Engineer: The target is HisH, a subunit of imidazole glycerol phosphate synthase: MNLKQNIVIIDYGVGNTFSVSNAIKHLGYRKVTISDQESVIDNADVLILPGVGAFEEAINNLKSLGLDEILHKTILVRKKPILGICVGMQLMATFSEENGIHNGLNWIEGKVTKLDLPAEFAVPHVGWNNVTYSNPLFGVIPSESNFYFDHSFHFDCEKKYVTGYSDYGLKVTASIQKENVFGVQFHPEKSQTNGLKLFRGFFNLIK

The starting design is a 67-residue minibinder: QARLNALFAELRELRRELDGAPARFLEDLDFILELIDNAEDTDDMVEFIRGLMQEVRDRYQRWRRAQ

Structure prediction before any mutation:
Amino acid sequence: MNLKQNIVIIDYGVGNTFSVSNAIKHLGYRKVTISDQESVIDNADVLILPGVGAFEEAINNLKSLGLDEILHKTILVRKKPILGICVGMQLMATFSEENGIHNGLNWIEGKVTKLDLPAEFAVPHVGWNNVTYSNPLFGVIPSESNFYFDHSFHFDCEKKYVTGYSDYGLKVTASIQKENVFGVQFHPEKSQTNGLKLFRGFFNLIK
Amino acid sequence: QARLNALFAELRELRRELDGAPARFLEDLDFILELIDNAEDTDDMVEFIRGLMQEVRDRYQRWRRAQ
């Protein structure tokens, strides 16, 4: 483990930034910064894009701070690893259908659509559920599968980007990857020991 | 470092309490050992690790009661 890697949690006004920071610090990581500043993001070894709430508010906040352009450089050009959490993962899509049509970052081709489920399934999908991994995430198949979900919309994309699914009336995209871009629909910061192990897996990309 | 040494002792006792438990409980104890190894000696970290150990103990007691 590289406990001195420079970890940046992107602060754009939404997301569980303190909970994510605390989880990462509890793993023993020494350099954890919550920031919206370009110089801080440029010096990161690895980044976290958290997010909760409405897609529209999240994407508008990101753009108003110029973070869409800063992250394009850092993630797509310089290829630094980034993990999107919940709405942070959904922002990576081409667009969202949540409350209208809103363009995303288009880092992973796909769309965010409402969970359209049989009547016996509540929306939002709230609570603990299992992930079935179809492909490695962070270079390995994770050993932990049970995580906390809380979402009304899901990421619909090609199977080649999907690393894990959750069964909740349909195969819900639980985790995705394209090169250095990673995402999880669940909340590792709320998933107790399993969430900590997931974060450790992500940060072990940096040796 | 005194508090981290106390956590190691507490974890050893918890492992004895869980003797013969399913592997998933022992894997969680191994993970907690890793956290103690990486920890700074602070009140927050000590409180956090004790909370994780209690969570494992509570889950084990519920599992044992259901047997």
């Amino acid at each position: 483990m590289n406990l001195k890697q420079n970890i940046v949690i992107i602060d754009y006004g939404v997301g569980n930034t303190f909970s994510v920071s605390n989880a990462i610090k509890h793993l023993g990581y020494r350099k954890v910064t919550i920031s919206d500043q370009e110089s801080v993001i440029d010096n990161a070894d690895v980044l976290i894009l958290p997010g909760v709430g409405a897609f529209e508010e999240a994407i508008n906040n990101l753009k108003s701070l110029g973070l869409d352009e800063i992250l394009h450089k850092t993630i797509l050009v310089r290829k630094k690893p980034i993990l999107g959490i919940c709405v942070g993962m959904q922002l990576m899509a081409t667009f969202s259908e949540e409350n209208g049509i809103h363009n995303g970052l288009n880092w992973i081709e796909g769309k965010v659509t409402k969970l359209d489920l049989p009547a016996e399934f509540a929306v939002p999908h709230v609570g603990w559920n299992n992930v079935t991994y179809s492909n490695p995430l962070f270079g390995v198949i994770p050993s932990e599968s049970n995580f906390y979900f809380d979402h009304s919309f899901h990421f619909d994309c090609e199977k080649k980007y999907v690393t894990g699914y959750s069964d909740y009336g349909l195969k819900v995209t639980a985790s995705i990857q394209k090169e250095n871009v990673f995402g999880v629909q669940f909340h590792p910061e709320k998933s107790q020991t399993n969430g900590l192990k997931l974060f450790r897996g992500f940060f072990n990309l940096i040796k | 470092q005194a508090r981290l040494n106390a956590l190691f002792a507490e974890l050893r006792e918890l492992r004895r309490e869980l003797d013969g438990a399913p592997a998933r409980f022992l894997e969680d104890l191994d993970f907690i050992l890793e956290l103690i190894d990486n920890a700074e000696d602070t009140d927050d970290m000590v409180e956090f690790i004790r909370g994780l150990m209690q969570e494992v103990r509570d889950r084990y007691q519920r599992w044992r009661r259901a047997q």

How does it sit?

Analyst: All structures and binding effects here are model predictions, not experimental results. The binder uses its second and third helices. On helix 2, Phe31 lies against target Leu27, Thr193, Leu196, Lys197 and Arg200, while Asp28 and Glu34 form salt bridges to target Lys197 and Arg200, respectively. On helix 3, Asp44, Met45 and Phe48 gather around target His26. Between the helices, binder Glu40 pairs with target Arg30.

Engineer: Round 1 is N38V+E55Q. What happens?

Analyst: Binder Asn38 rests on target Leu3 and makes a backbone hydrogen bond with Arg30, while binder Glu55 grazes target Gln192 and Thr193. The variant is about level by the score, so the start remains the parent, the best design so far. Val38 only brushes target Leu3 and Leu27, and Gln55 settles against Gln192 of the target. A loss and a gain may cancel.

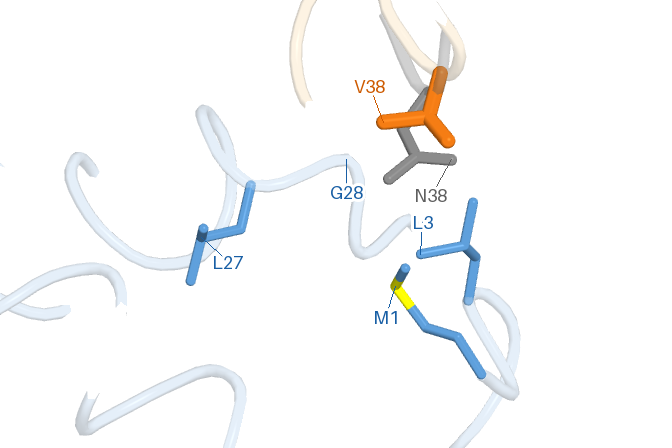
N38V near target Met1, Leu3, Leu27 and Gly28, with the old side chain gray, the new one orange and target residues blue. The close-ups each come from a single predicted structure, whose polar contacts are dashed; the discussion ignores those that don't recur across predictions.

Engineer: And round 2, D44N+E55S?

Analyst: Binder Asp44 hydrogen-bonds to target His26, and Glu55 skims the target's Gln192 and Thr193. By the score, this pair is inferior. No reliable pose emerges, so the new contacts are unknown. Each substitution removes a negative charge, and either could be responsible.

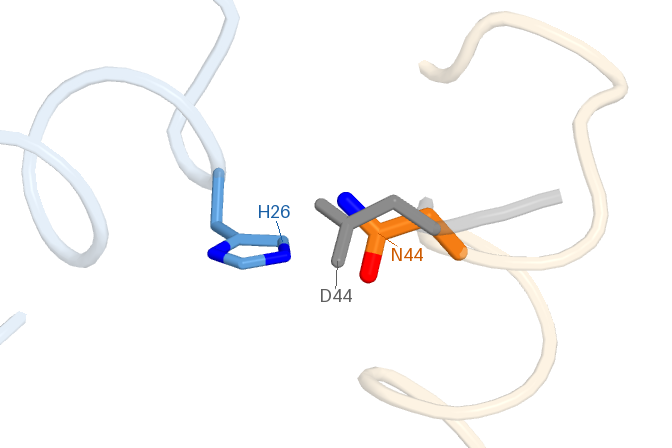
D44N beside target His26.

Engineer: What about M45S+R62A in round 3?

Analyst: Met45 leans on target His26, while Arg62, further along helix 3, has no lasting target contact. The result is superior and becomes the parent. Ser45 hardly reaches His26, binder Leu52 gains contact with target Gln192, and binder Asn38 leaves target Leu3. These contacts do not clearly explain the gain. Alanine may favor the helix, but neither substitution is tested alone here.

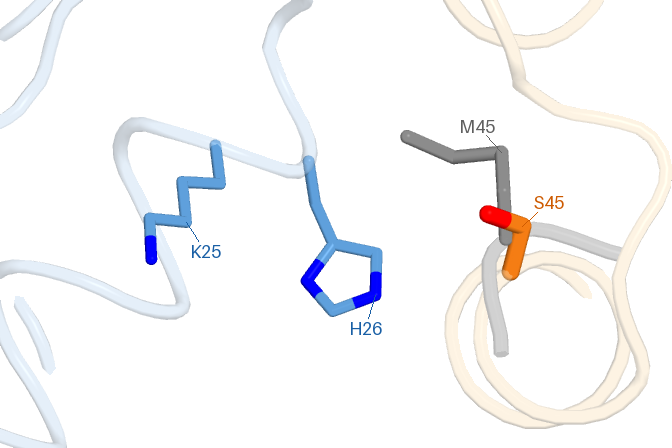
M45S with target Lys25 and His26.

Engineer: Round 4 makes E27D+E34A, both on helix 2.

Analyst: Binder Glu27 just reaches target Lys197, and Glu34 has its salt bridge to target Arg200. This one comes out inferior to the parent. Asp27 keeps the light touch, but Ala34 only grazes Arg200, and binder Asp44 loses its hydrogen bond to target His26. Removing the charge pair is a plausible cause.

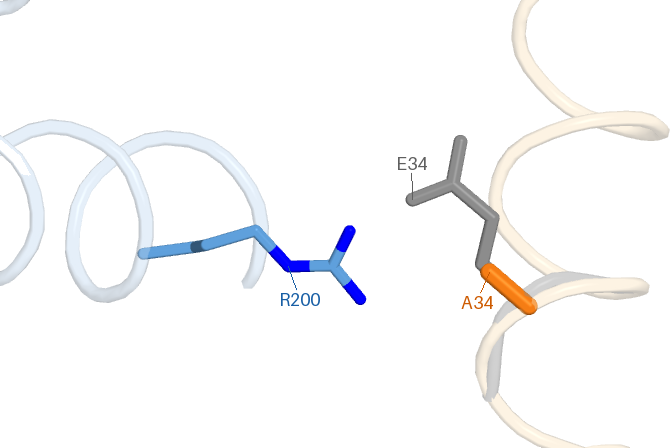
E34A next to target Arg200.

Engineer: How does round 5, E34P+L35F, fare?

Analyst: Binder Glu34 pairs with target Arg200, and its neighbor Leu35 sits against target Leu27. The variant is far inferior by the score and cannot be placed with confidence. Proline removes the charge and probably disrupts helix 2, while phenylalanine may crowd the interface.

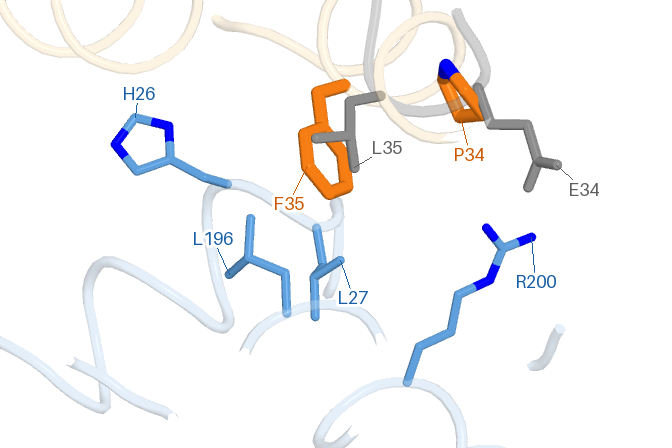
E34P+L35F among target His26, Leu27, Leu196 and Arg200.

Engineer: Round 6 is F48T+E55N, on helix 3.

Analyst: In the parent, Phe48 covers target His26 and Leu196, and Glu55 rests on target Gln192. The score rates the pair inferior. There is no dependable pose to inspect, but threonine is much smaller than phenylalanine and less suited to a helix, so lost packing is a reasonable guess.

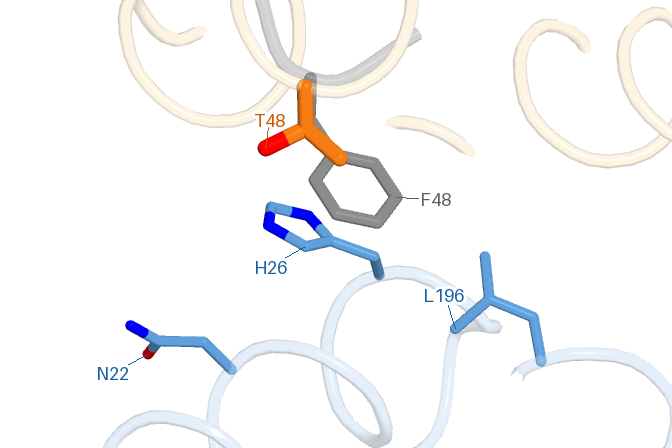
F48T with target Asn22, His26 and Leu196.

Engineer: And F48T+E55S, in round 7?

Analyst: The same contacts are involved: Phe48 with target His26 and Leu196, and Glu55 with target Gln192. It too is inferior, with an uncertain pose. Suspicion falls on the shared F48T, although both rounds also remove Glu55.

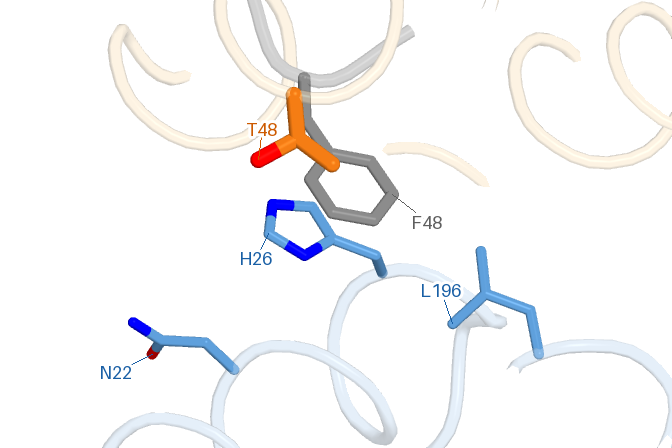
F48T in this variant, near target Asn22, His26 and Leu196.

Engineer: Round 8 is F31S alone.

Analyst: Binder Phe31 nestles among target Leu27, Thr193, Leu196, Lys197 and Arg200. Serine proves far inferior by the score, and the predictions give it no trustworthy placement. The ring probably buries the leucines and the nonpolar stems of the lysine and arginine, which a small polar side chain cannot do.

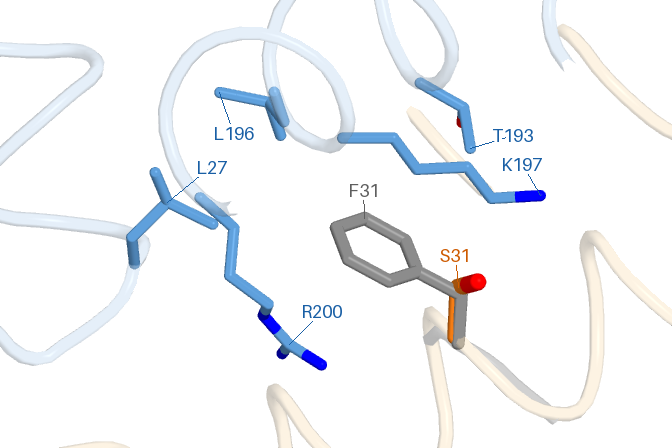
F31S laid onto the earlier design's pose, amid target Leu27, Thr193, Leu196, Lys197 and Arg200.

Engineer: What does F8R+E27D do in round 9?

Analyst: Phe8, on binder helix 1, makes no consistent target contact, and Glu27 brushes target Lys197. This pair is superior by the score, and both substitutions carry forward. Arg8 has no steady partner on the target either, and Asp27 still only brushes Lys197, so the contacts leave the gain unexplained.

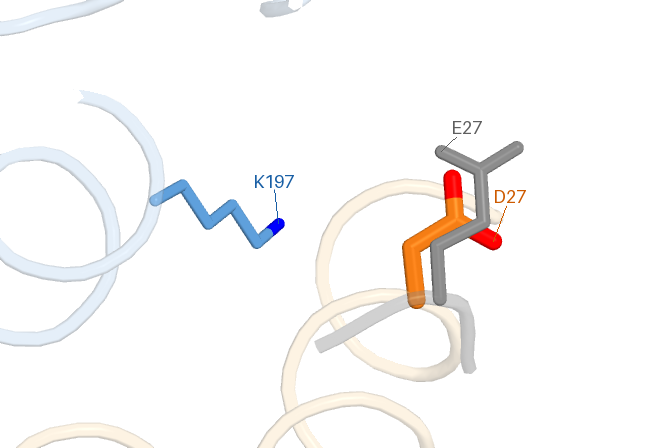
E27D beside target Lys197.

Engineer: Round 10 brings E40W+F48L.

Analyst: In this parent, the loop residue Glu40 has no stable target contact, while Phe48 lies on target His26 and Leu196. The outcome is far inferior, and the pose is unresolved. Leucine may be a poor replacement for the flat ring, or tryptophan may disturb the loop.

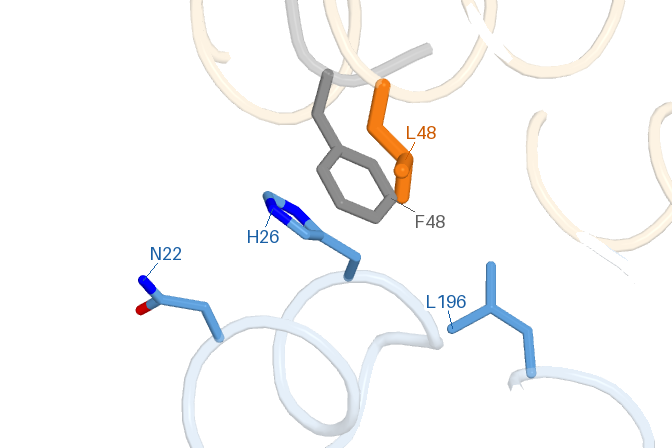
F48L near target Asn22, His26 and Leu196.

Engineer: And L35I, in round 11?

Analyst: Binder Leu35 contacts target Leu27. Isoleucine is superior by the score and joins the parent. It keeps that contact, while binder Asp28 and Asn38 gain packing on target Thr193 and Leu3, respectively. Binder Ile32 and Leu52 lose theirs on target Thr193 and Gln192. Branching closer to the backbone may seat helix 2 a little differently.

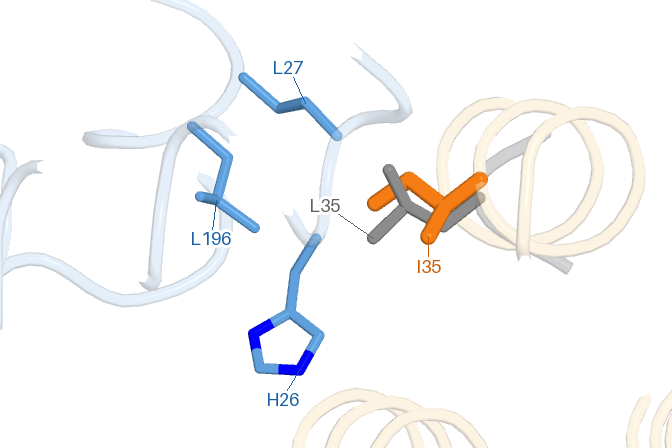
L35I with target His26, Leu27 and Leu196.

Engineer: Round 12 exchanges acids, D27E+E55D.

Analyst: Binder Asp27 grazes target Lys197, and Glu55 now both rests on target Gln192 and hydrogen-bonds to Thr193. The score is essentially unchanged, so the parent stays. Glu27 still grazes Lys197, and Asp55 keeps Gln192 without the hydrogen bond. The packing shifts of round 11 reverse, and binder Asp44 loses its bond to target His26. Keeping both charges may make these changes tolerable.

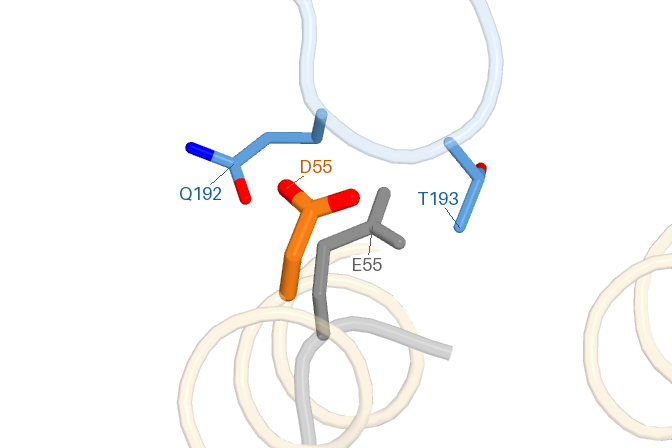
E55D alongside target Gln192 and Thr193.

Engineer: What of D27Y in round 13?

Analyst: Binder Asp27 has only that glancing contact with target Lys197. By the score, tyrosine is far inferior. It touches Lys197 just as lightly, so contacts do not account for the drop. An acid may offer longer-range attraction to the lysine, or a bulky ring may be unfavorable at this edge.

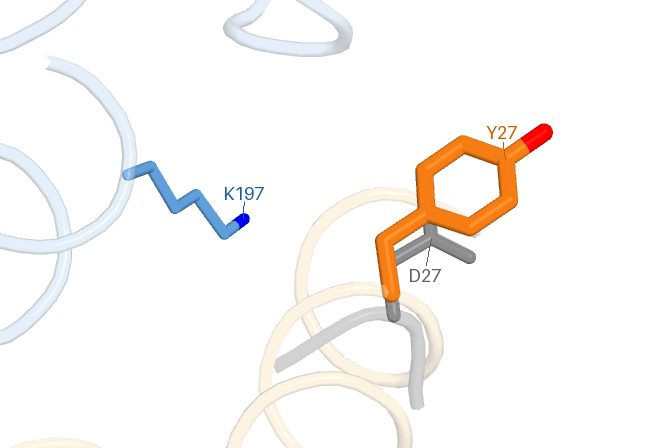
D27Y next to target Lys197.

Engineer: Round 14 combines D27A+N38Y.

Analyst: Binder Asp27 skims target Lys197, while Asn38 has its packing on target Leu3 and its backbone hydrogen bond with Arg30. The combination is inferior. Ala27 has no steady contact, and Tyr38 spreads over target Met1, Leu3, Leu27 and Gly28 without the hydrogen bond. Binder Ile32 and Leu52 gain packing around target Thr193, but binder Asp28 loses it, and Asp44 loses its bond to target His26. The added packing apparently fails to repay the lost charge and hydrogen bonds.

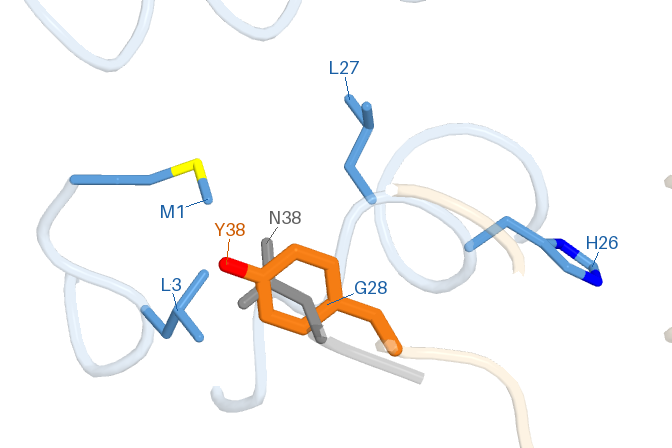
N38Y among target Met1, Leu3, His26, Leu27 and Gly28.

Engineer: How about S45M in round 15?

Analyst: Binder Ser45 scarcely meets target His26. The methionine version is superior by the score and becomes the parent. Met45 lies against His26 again, probably because its long, flexible side chain spans the gap, though binder Asp28 loses its packing on target Thr193. This suggests that R62A supplied the gain in round 3, but the background has changed since then.

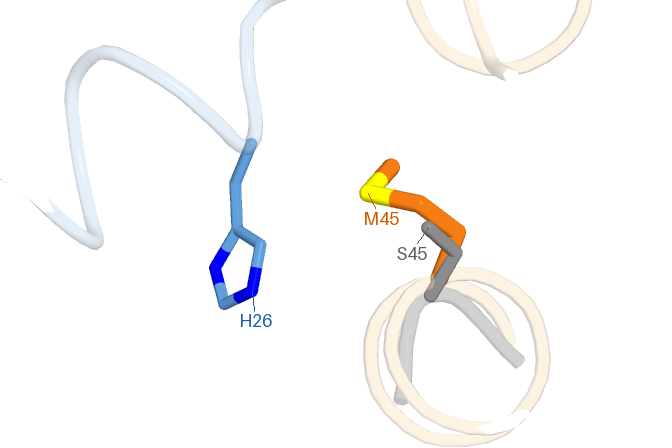
S45M beside target His26.

Engineer: Round 16 is F31I+F48Y.

Analyst: Binder Phe31 occupies its site among target Leu27, Thr193, Leu196, Lys197 and Arg200, and Phe48 meets target His26 and Leu196. The variant ranks far inferior, with no convincing pose. Isoleucine may underfill the first site, and tyrosine's hydroxyl may lack room or a partner in the second. Their effects cannot be separated.

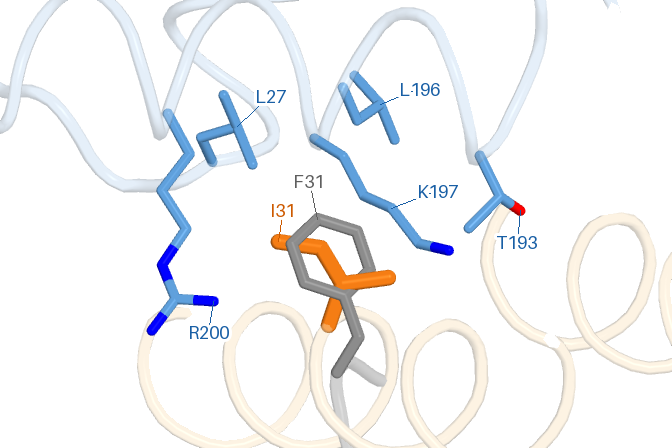
F31I with target Leu27, Thr193, Leu196, Lys197 and Arg200.

Engineer: And round 17, F31W+E55N?

Analyst: Binder Phe31 has those same neighbors, and Glu55 engages target Gln192 and Thr193. By the score this is far inferior, and its placement is uncertain. Tryptophan may be too large for a site that seems to select for shape, though losing Glu55 could contribute.

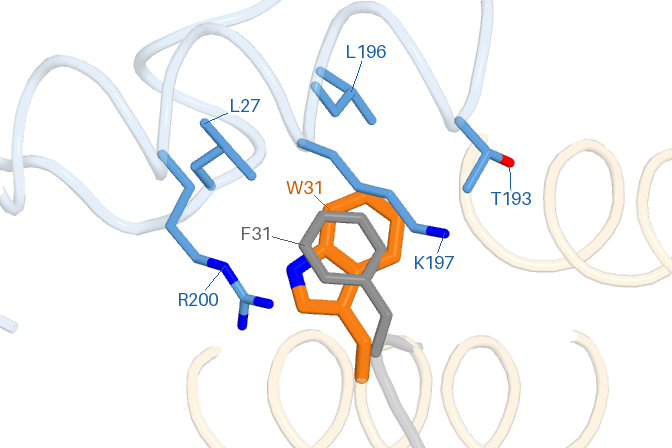
F31W amid target Leu27, Thr193, Leu196, Lys197 and Arg200.

Engineer: Which design is best overall?

Analyst: The parent from round 15: QARLNALRAELRELRRELDGAPARFLDDLDFILEIIDNAEDTDDMVEFIRGLMQEVRDRYQAWRRAQ

It carries F8R+E27D+L35I+R62A, with Met45 restored. It is far superior to the start by the score, and its interface is predicted with confidence.

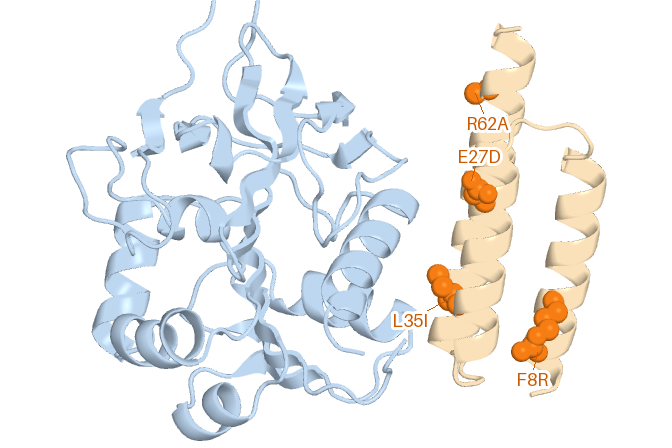
The whole final complex, with the target pale blue, the binder pale orange and side chains that differ from the start as orange spheres.

Engineer: So what does this target want from a binder?

Analyst: The predictions favor a closely fitted nonpolar center. Binder Phe31 lies between the target's Leu27 and its helix bearing Leu196, and has the clearest support. Binder Phe48 covers target His26 and Leu196, though it is only ever replaced alongside another residue. Single substitutions favor binder Ile35 over leucine against target Leu27, and Met45 over serine against target His26.

Around that center, the favored design sets binder acids Asp28, Glu34 and Glu40 opposite target Lys197, Arg200 and Arg30, respectively. Binder Asn38, Asp44 and Glu55 make hydrogen bonds with target Arg30, His26 and Thr193, in that order. The predictions also prefer an acid at binder position 27, despite its faint contact.

They disfavor replacing either interface phenylalanine or putting tyrosine at binder position 27. On the weaker evidence of paired substitutions, they also argue against proline in helix 2 and against giving up polar contacts for extra bulk at the rim.